# Tuning a nanobody against a Sphingomonas response regulator

The target was a putative two-component response regulator from Sphingomonas.

Target sequence: MTVAGRVLCVDDEPFIRMVLAECVAGLGLEAVEAASGEEALDAFSPSAIDLLITDIRLGGISGWEVAELARALKPNLPIIYISGFPSGGEKLPDTIYLPKPFRPHELEDAVRKSLDSLAA

Starting nanobody, numbered sequentially along the chain: ELQLVESGGGLVQAGGSLTVSCAASGRAIEDYNMGWSRQAPGKERELVAVILRTGLTAYADTVKGRFTISRDNAKNTLYLQMNSLKPEDTAMYYCAALDKRTGRYVYWGQGTQVTVSG

The predicted pose of the binder on its target:
């Protein structure tokens, strides 16, 4: 069985990052973990990463900036933002805003929805 | 409107270095996310380097560690320093202003040819 997709999971909180990685793996996808925006940019590969999941607030480079750079390199990359705030950002194509706290099935639904829009 | 004119391309031997420049007029490049793309014969256009309005940079895997994007806001000029050049880097290189939302081009230049021999 071949791993179909690769998901870059970015959160500076180790427990949250573990939850992201476990959800992604549970869907049959490969999780690539990053603990910071800087690590995320180092790990990002436009040919290999199919979905970005990122916390908005990271200690250095923000999730907004990670997503902007990633989309410059891979146009229309699906993105899931995780936020402790209600979404106040721009409504962007192929983007889902998932507020904290979230239940595991909410993250799973967001991942499925993001990958379905990519396949369309 | 933002006008972009690339220069500095040419023939260089494999392993060599070259800097291409992009002179901008009409608007300030500091107001845009800026990038360098390239298109080799028979291949799709590929964005190889980007610099955000904030100064943060990112690179395609094929050029990481070898290429450096920079800009001089006072001269309204974008640069791409290319080191350790390979024949695979042979392409027309384009300067571009990018839509921060989608990563798609808003303005672009006519390009400058870089040819790597050997």

All the structures and binding effects described here were computed, and none was measured.

## Round 1: Y59L

The binder with Y59L was predicted to be a weaker hit than the starting design. Y59, in the nanobody's CDR2 loop, had only grazed target L73, yet with leucine there the complex could not be modelled with confidence. So slight a contact does not explain the loss. The starting sequence remained the working design.

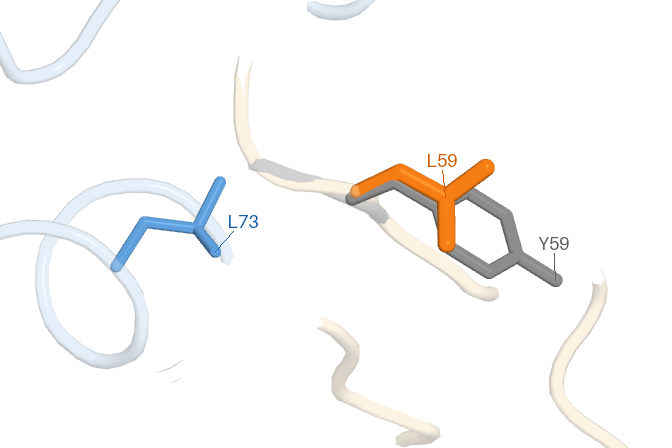
Y59L beside target L73, with the old side chain in gray, the new one in orange and the target in blue. Dashes in these pictures mark polar contacts in a single prediction; the text goes by what most predictions agree on, which may be fewer bonds.

## Round 2: L98M

L98M was expected to strengthen the complex with the target greatly. In CDR3, leucine had hardly reached target A72, whereas methionine packed against it. Binder Y105 also gained packing on A72 and a hydrogen bond to its backbone, while framework L47 moved from target A72 to P75. Binder L52 lost its packing on target E65, and binder T54 its hydrogen bond to that residue.

The longer, more flexible methionine may have helped the binder settle around the small alanine. L98M entered the working design.

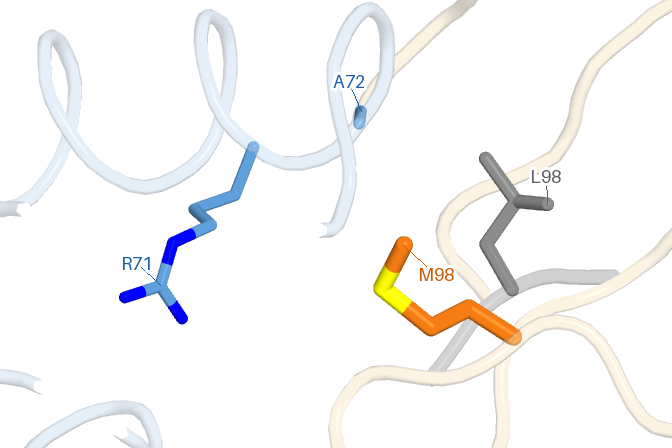
L98M with target R71 and A72.

## Round 3: T54K

T54K was a probable wash against the target. A lysine in CDR2 could in principle pair with the acidic target E65, but it only brushed that residue, as threonine had. No salt bridge appeared, and T54 stayed.

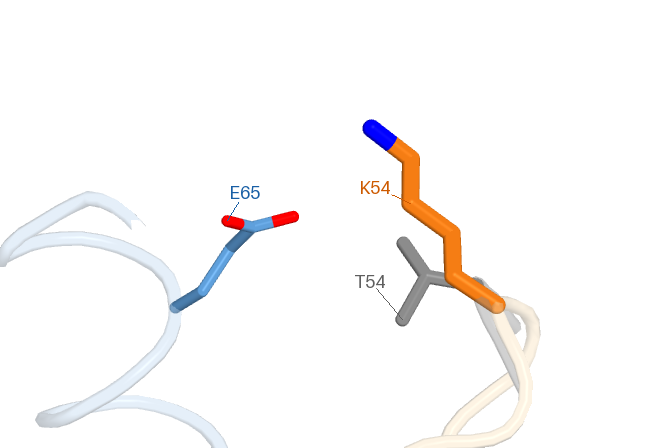
T54K next to target E65.

## Round 4: L52I

The binder with L52I was modelled as a stronger hit than the working design. Both side chains, in CDR2, lay against the target helix at E68 and L69, so the contacts alone do not account for the gain. Isoleucine branches closer to the backbone and perhaps fitted the same surface more snugly. The swap was kept.

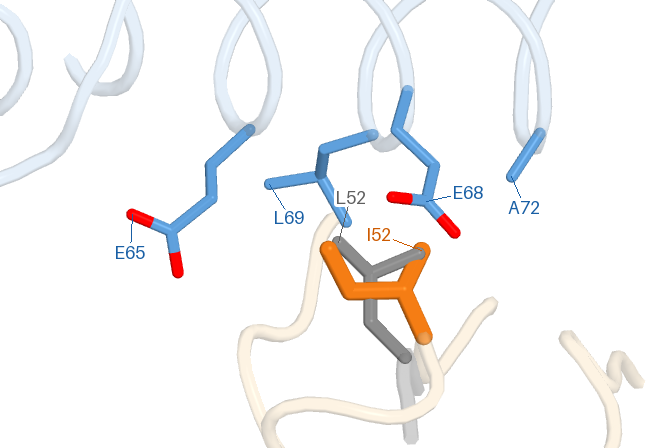
L52I among target E65, E68, L69 and A72.

## Round 5: Y32F/I52L/A58Q

Y32F/I52L/A58Q was expected to weaken the complex severely. Position 32, in CDR1, made no lasting target contact with either ring. In CDR2, L52 still met target E68 and L69. Q58 retained alanine's contact with target L69, added L73 and hydrogen-bonded to the backbone of L41.

Undoing the previous gain at position 52 probably contributed, but the swaps cannot be separated. Extra contacts did not ensure a better design, and all three swaps were dropped.

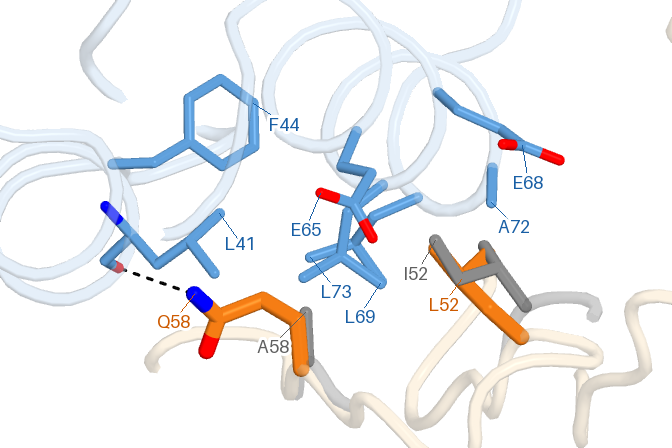
I52L and A58Q with target L41, F44, E65, E68, L69, A72 and L73.

## Round 6: G103Y

G103Y was a probable improvement on this target. The CDR3 glycine had merely skimmed target P75, while tyrosine reached across target E68 and the loop residues K91, L92 and P93. An aromatic ring offers a broad face to proline, leucine and the carbon stems of charged side chains, which likely explains the gain. Y103 joined M98 and I52 in the working design.

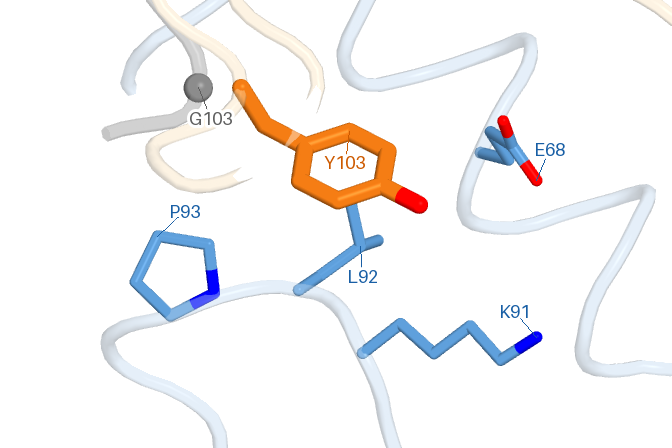
G103Y with target E68, K91, L92 and P93.

## Round 7: I52L/A58N/Y103G

The binder with I52L/A58N/Y103G was predicted to be a far weaker hit than the working design. Its L52 stayed on target E68 and L69, its N58 traded target L69 for L73, and its G103 gave up the tyrosine's whole patch. Two of these swaps reversed earlier gains, which may be explanation enough, so the asparagine's own effect remained unknown. None was kept.

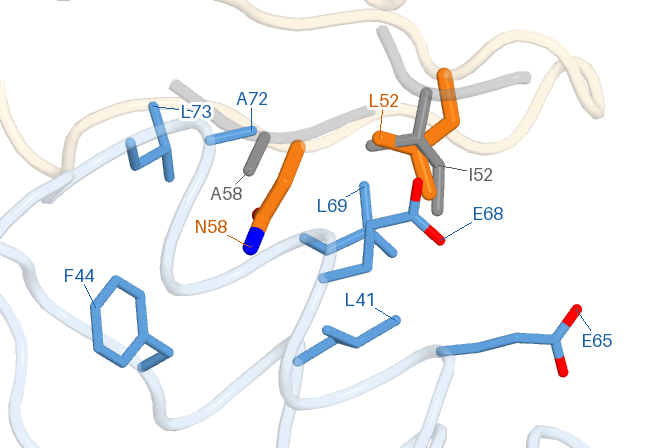
I52L and A58N with target L41, F44, E65, E68, L69, A72 and L73.

## Round 8: T54S

T54S was expected to leave the complex essentially unchanged. In the working design, T54 of CDR2 was once again hydrogen-bonded to target E65, and serine made the same bond. Both carry a hydroxyl, and threonine's extra methyl group apparently mattered little. T54 was retained.

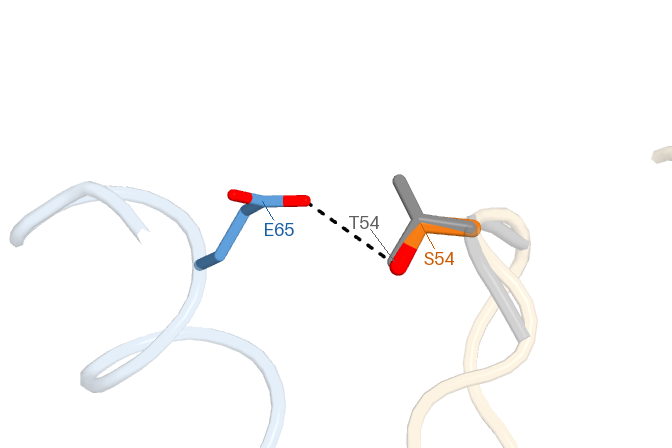
T54S next to target E65.

## Round 9: I52F/T102V/Y103N

I52F/T102V/Y103N was a probable impairment, and a large one. Beforehand, binder I52 had rested on target E68 and L69, while in CDR3 T102 had grazed target P93 and Y103 had covered target E68 and the K91 to P93 loop.

The variant had no reliable placement, so there were no new contacts to read. Crowding at position 52 and losing the ring at 103 are plausible causes, though neither was isolated here. The working design stood.

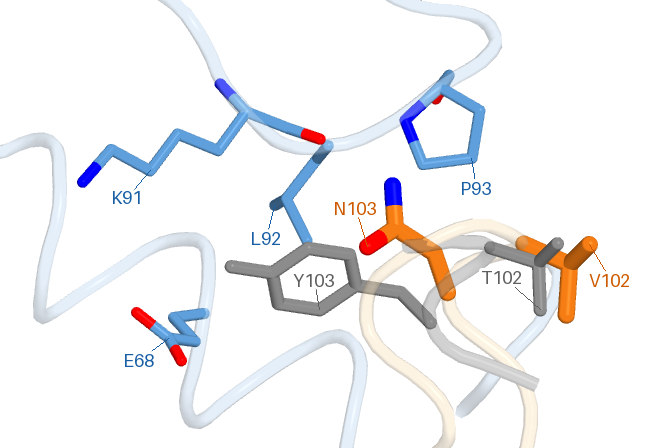
Y103N and T102V laid onto the earlier design's pose, with target E68, K91, L92 and P93.

## Round 10: A58L

The binder with A58L was computed to be a much weaker hit than the working design. Alanine had sat against target L69. Leucine instead met target L41 and L73, and the nanobody docked differently. A hydrophobic side chain suits these leucines chemically, but with its neighbors at the time, the larger residue may not have fitted without displacing the binder. A58 stayed.

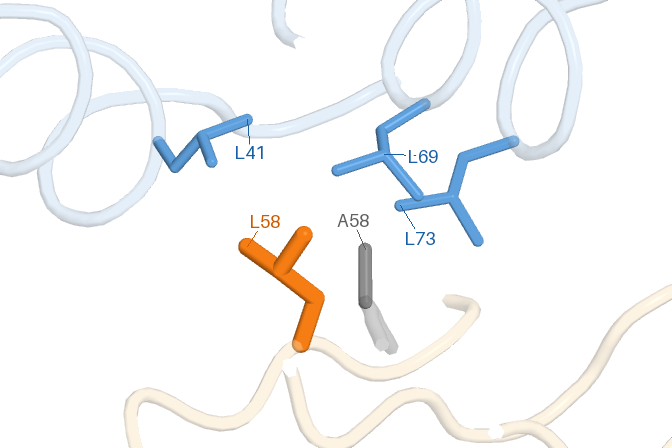
A58L with target L41, L69 and L73.

## Round 11: Y103I

Y103I was expected to weaken the complex. The CDR3 isoleucine held on to target L92 and P93 but no longer reached E68 or K91. Hydrophobicity alone seemed insufficient here, since the shorter side chain covered only part of the surface the ring had spanned. Tyrosine was kept.

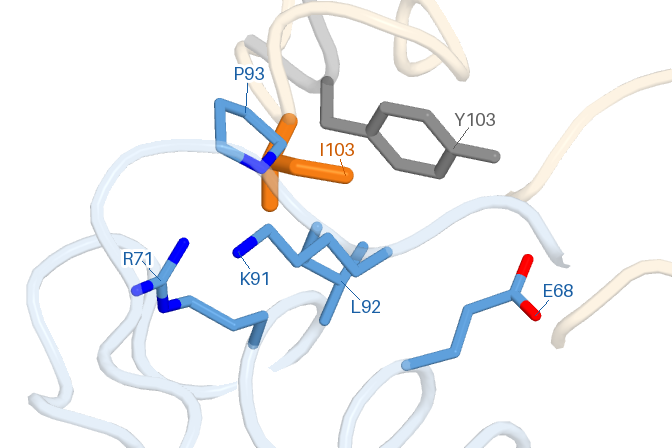
Y103I with target E68, R71, K91, L92 and P93.

## Round 12: A28T

On the target, A28T was a probable wash. Neither alanine nor threonine at this CDR1 position made a persistent contact, so the added hydroxyl apparently had no partner across the interface. The swap was not carried forward.

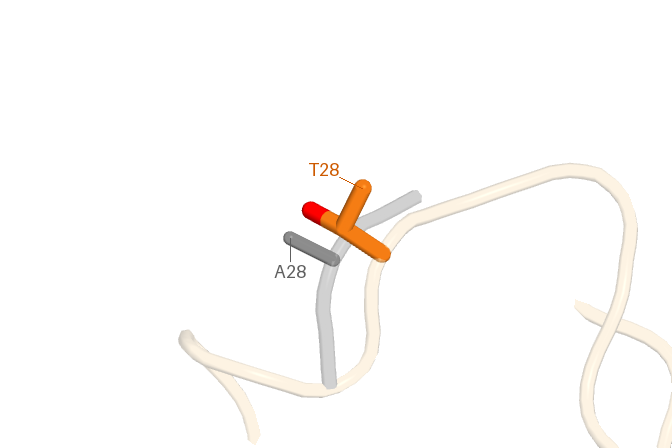
A28T, with no target residue near enough to be drawn.

## Round 13: Y103N

The binder with Y103N was predicted to be a weaker hit than the working design. Asparagine leaned on target R71 and hydrogen-bonded to the backbone of target P75, abandoning E68, K91, L92 and P93. Framework D61 also lost a hydrogen bond to target S47. The new polar contact apparently could not replace the ring's broad packing, and Y103 remained.

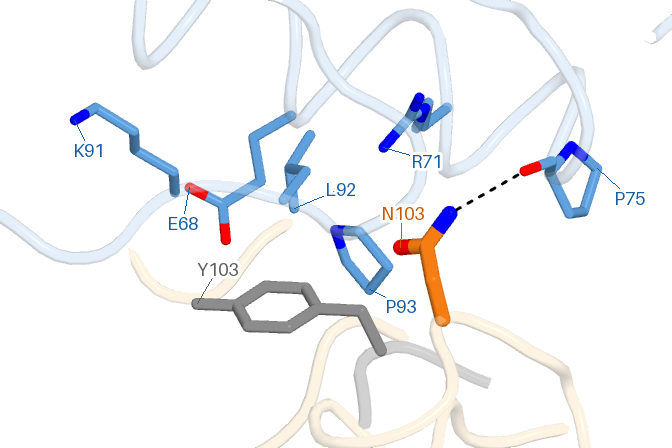
Y103N with target E68, R71, P75, K91, L92 and P93.

## Round 14: V50Y

V50Y was expected to weaken the complex sharply. The CDR2 valine had nestled against target A72 and L73, whereas tyrosine lay on L69 and L73 and the binder shifted. Binder N33 and D61 lost their hydrogen bonds to target E68 and S45, respectively, and binder L47 came off target P75.

Such scattered losses suggest that the ring was too bulky for this spot and pushed the interface out of register. V50 stayed.

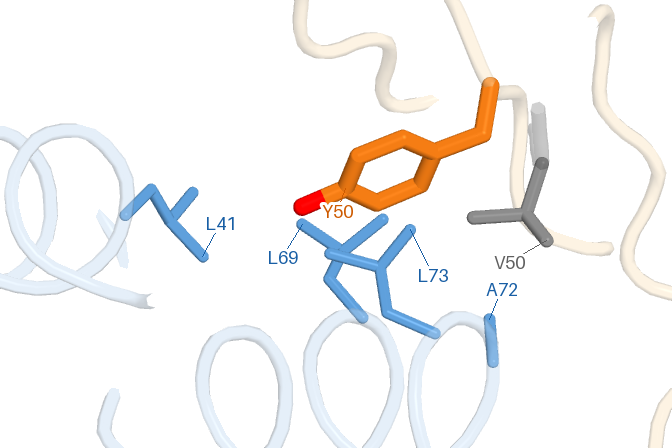
V50Y with target L41, L69, A72 and L73.

## Round 15: A58I/Y59W/Y103I

A58I/Y59W/Y103I was a probable impairment of large size. Binder A58 had packed against target L69, binder Y59 had lightly touched target P46 and L73, and binder Y103 had spanned target E68 and the K91 to P93 loop. No trustworthy arrangement emerged for the variant.

Y103I alone had cost less, which suggests that one or both of the larger CDR2 residues added to the damage. Nothing was carried forward.

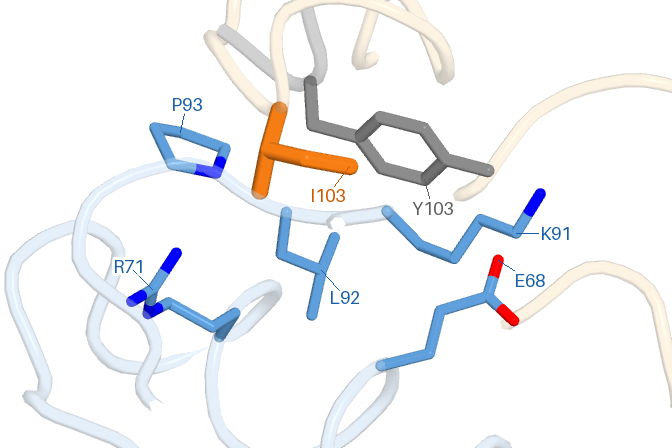
Y103I, one of this round's swaps, with target E68, R71, K91, L92 and P93.

## Round 16: L56R/A58L/M98E

The binder with L56R/A58L/M98E was modelled as a stronger hit than the working design. In CDR2, R56 kept leucine's packing on target I61, E65 and L69, let go of L41, and formed a salt bridge with E65. Binder L58 kept alanine's contact with target L69 and added L41, F44 and L73. In CDR3, E98 only grazed target A72, where methionine had packed. Binder I52 also gained contact with target E65.

A58L alone had been predicted to do great harm, so context mattered. Perhaps position 56, by releasing target L41, made room for the new leucine, but no single swap can take the credit. All three were kept.

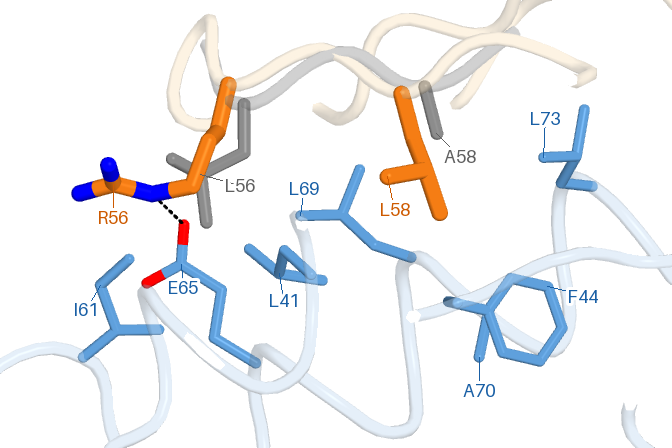
L56R and A58L with target L41, F44, I61, E65, L69, A70 and L73.

## What this target wants

The best design overall came from round 16. It carried L52I/L56R/A58L/L98E/G103Y relative to the start and was predicted to bind far better, with a confidently modelled interface.

Final sequence: ELQLVESGGGLVQAGGSLTVSCAASGRAIEDYNMGWSRQAPGKERELVAVIIRTGRTLYADTVKGRFTISRDNAKNTLYLQMNSLKPEDTAMYYCAAEDKRTYRYVYWGQGTQVTVSG

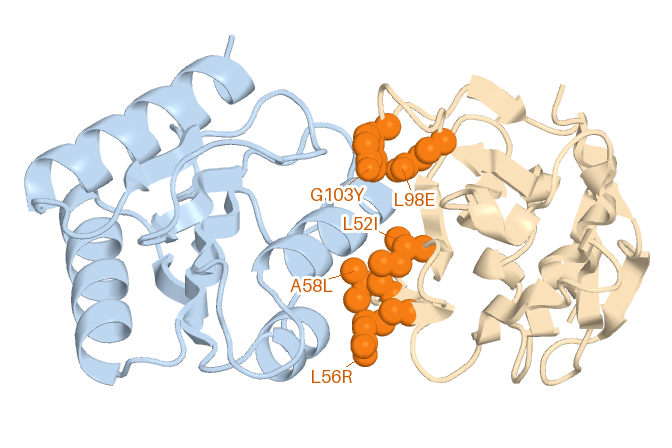
The whole final complex, with the target in pale blue, the binder in pale orange and side chains that differ from the start as orange spheres.

The predictions favored a CDR2 fitted closely to the target helix around E65 to L73. That meant compact, branched residues at binder positions 50 and 52, namely valine and isoleucine. Leucine at 58 covered the target's hydrophobic L41, F44, L69 and L73, but was favored only alongside binder R56 and E98.

The helix's acids took polar or positive partners: binder T54 and R56 for target E65, and binder N33 and R53 for target E68. Position 54 also tolerated serine or lysine. From the framework, L47 packed on target L73 and P75, while D61 and K64 hydrogen-bonded to target S45 and the backbone of target D42, respectively.

In CDR3, the predictions favored tyrosine at 103 to span target E68 and the K91 to P93 loop, with binder Y105 against target A72 and P75. Methionine at 98 was far better than leucine, though the final combination did without it.

They argued against a bulky ring at binder position 50, smaller residues at 103, leucine in place of Y59, and enlarging position 58 on its own.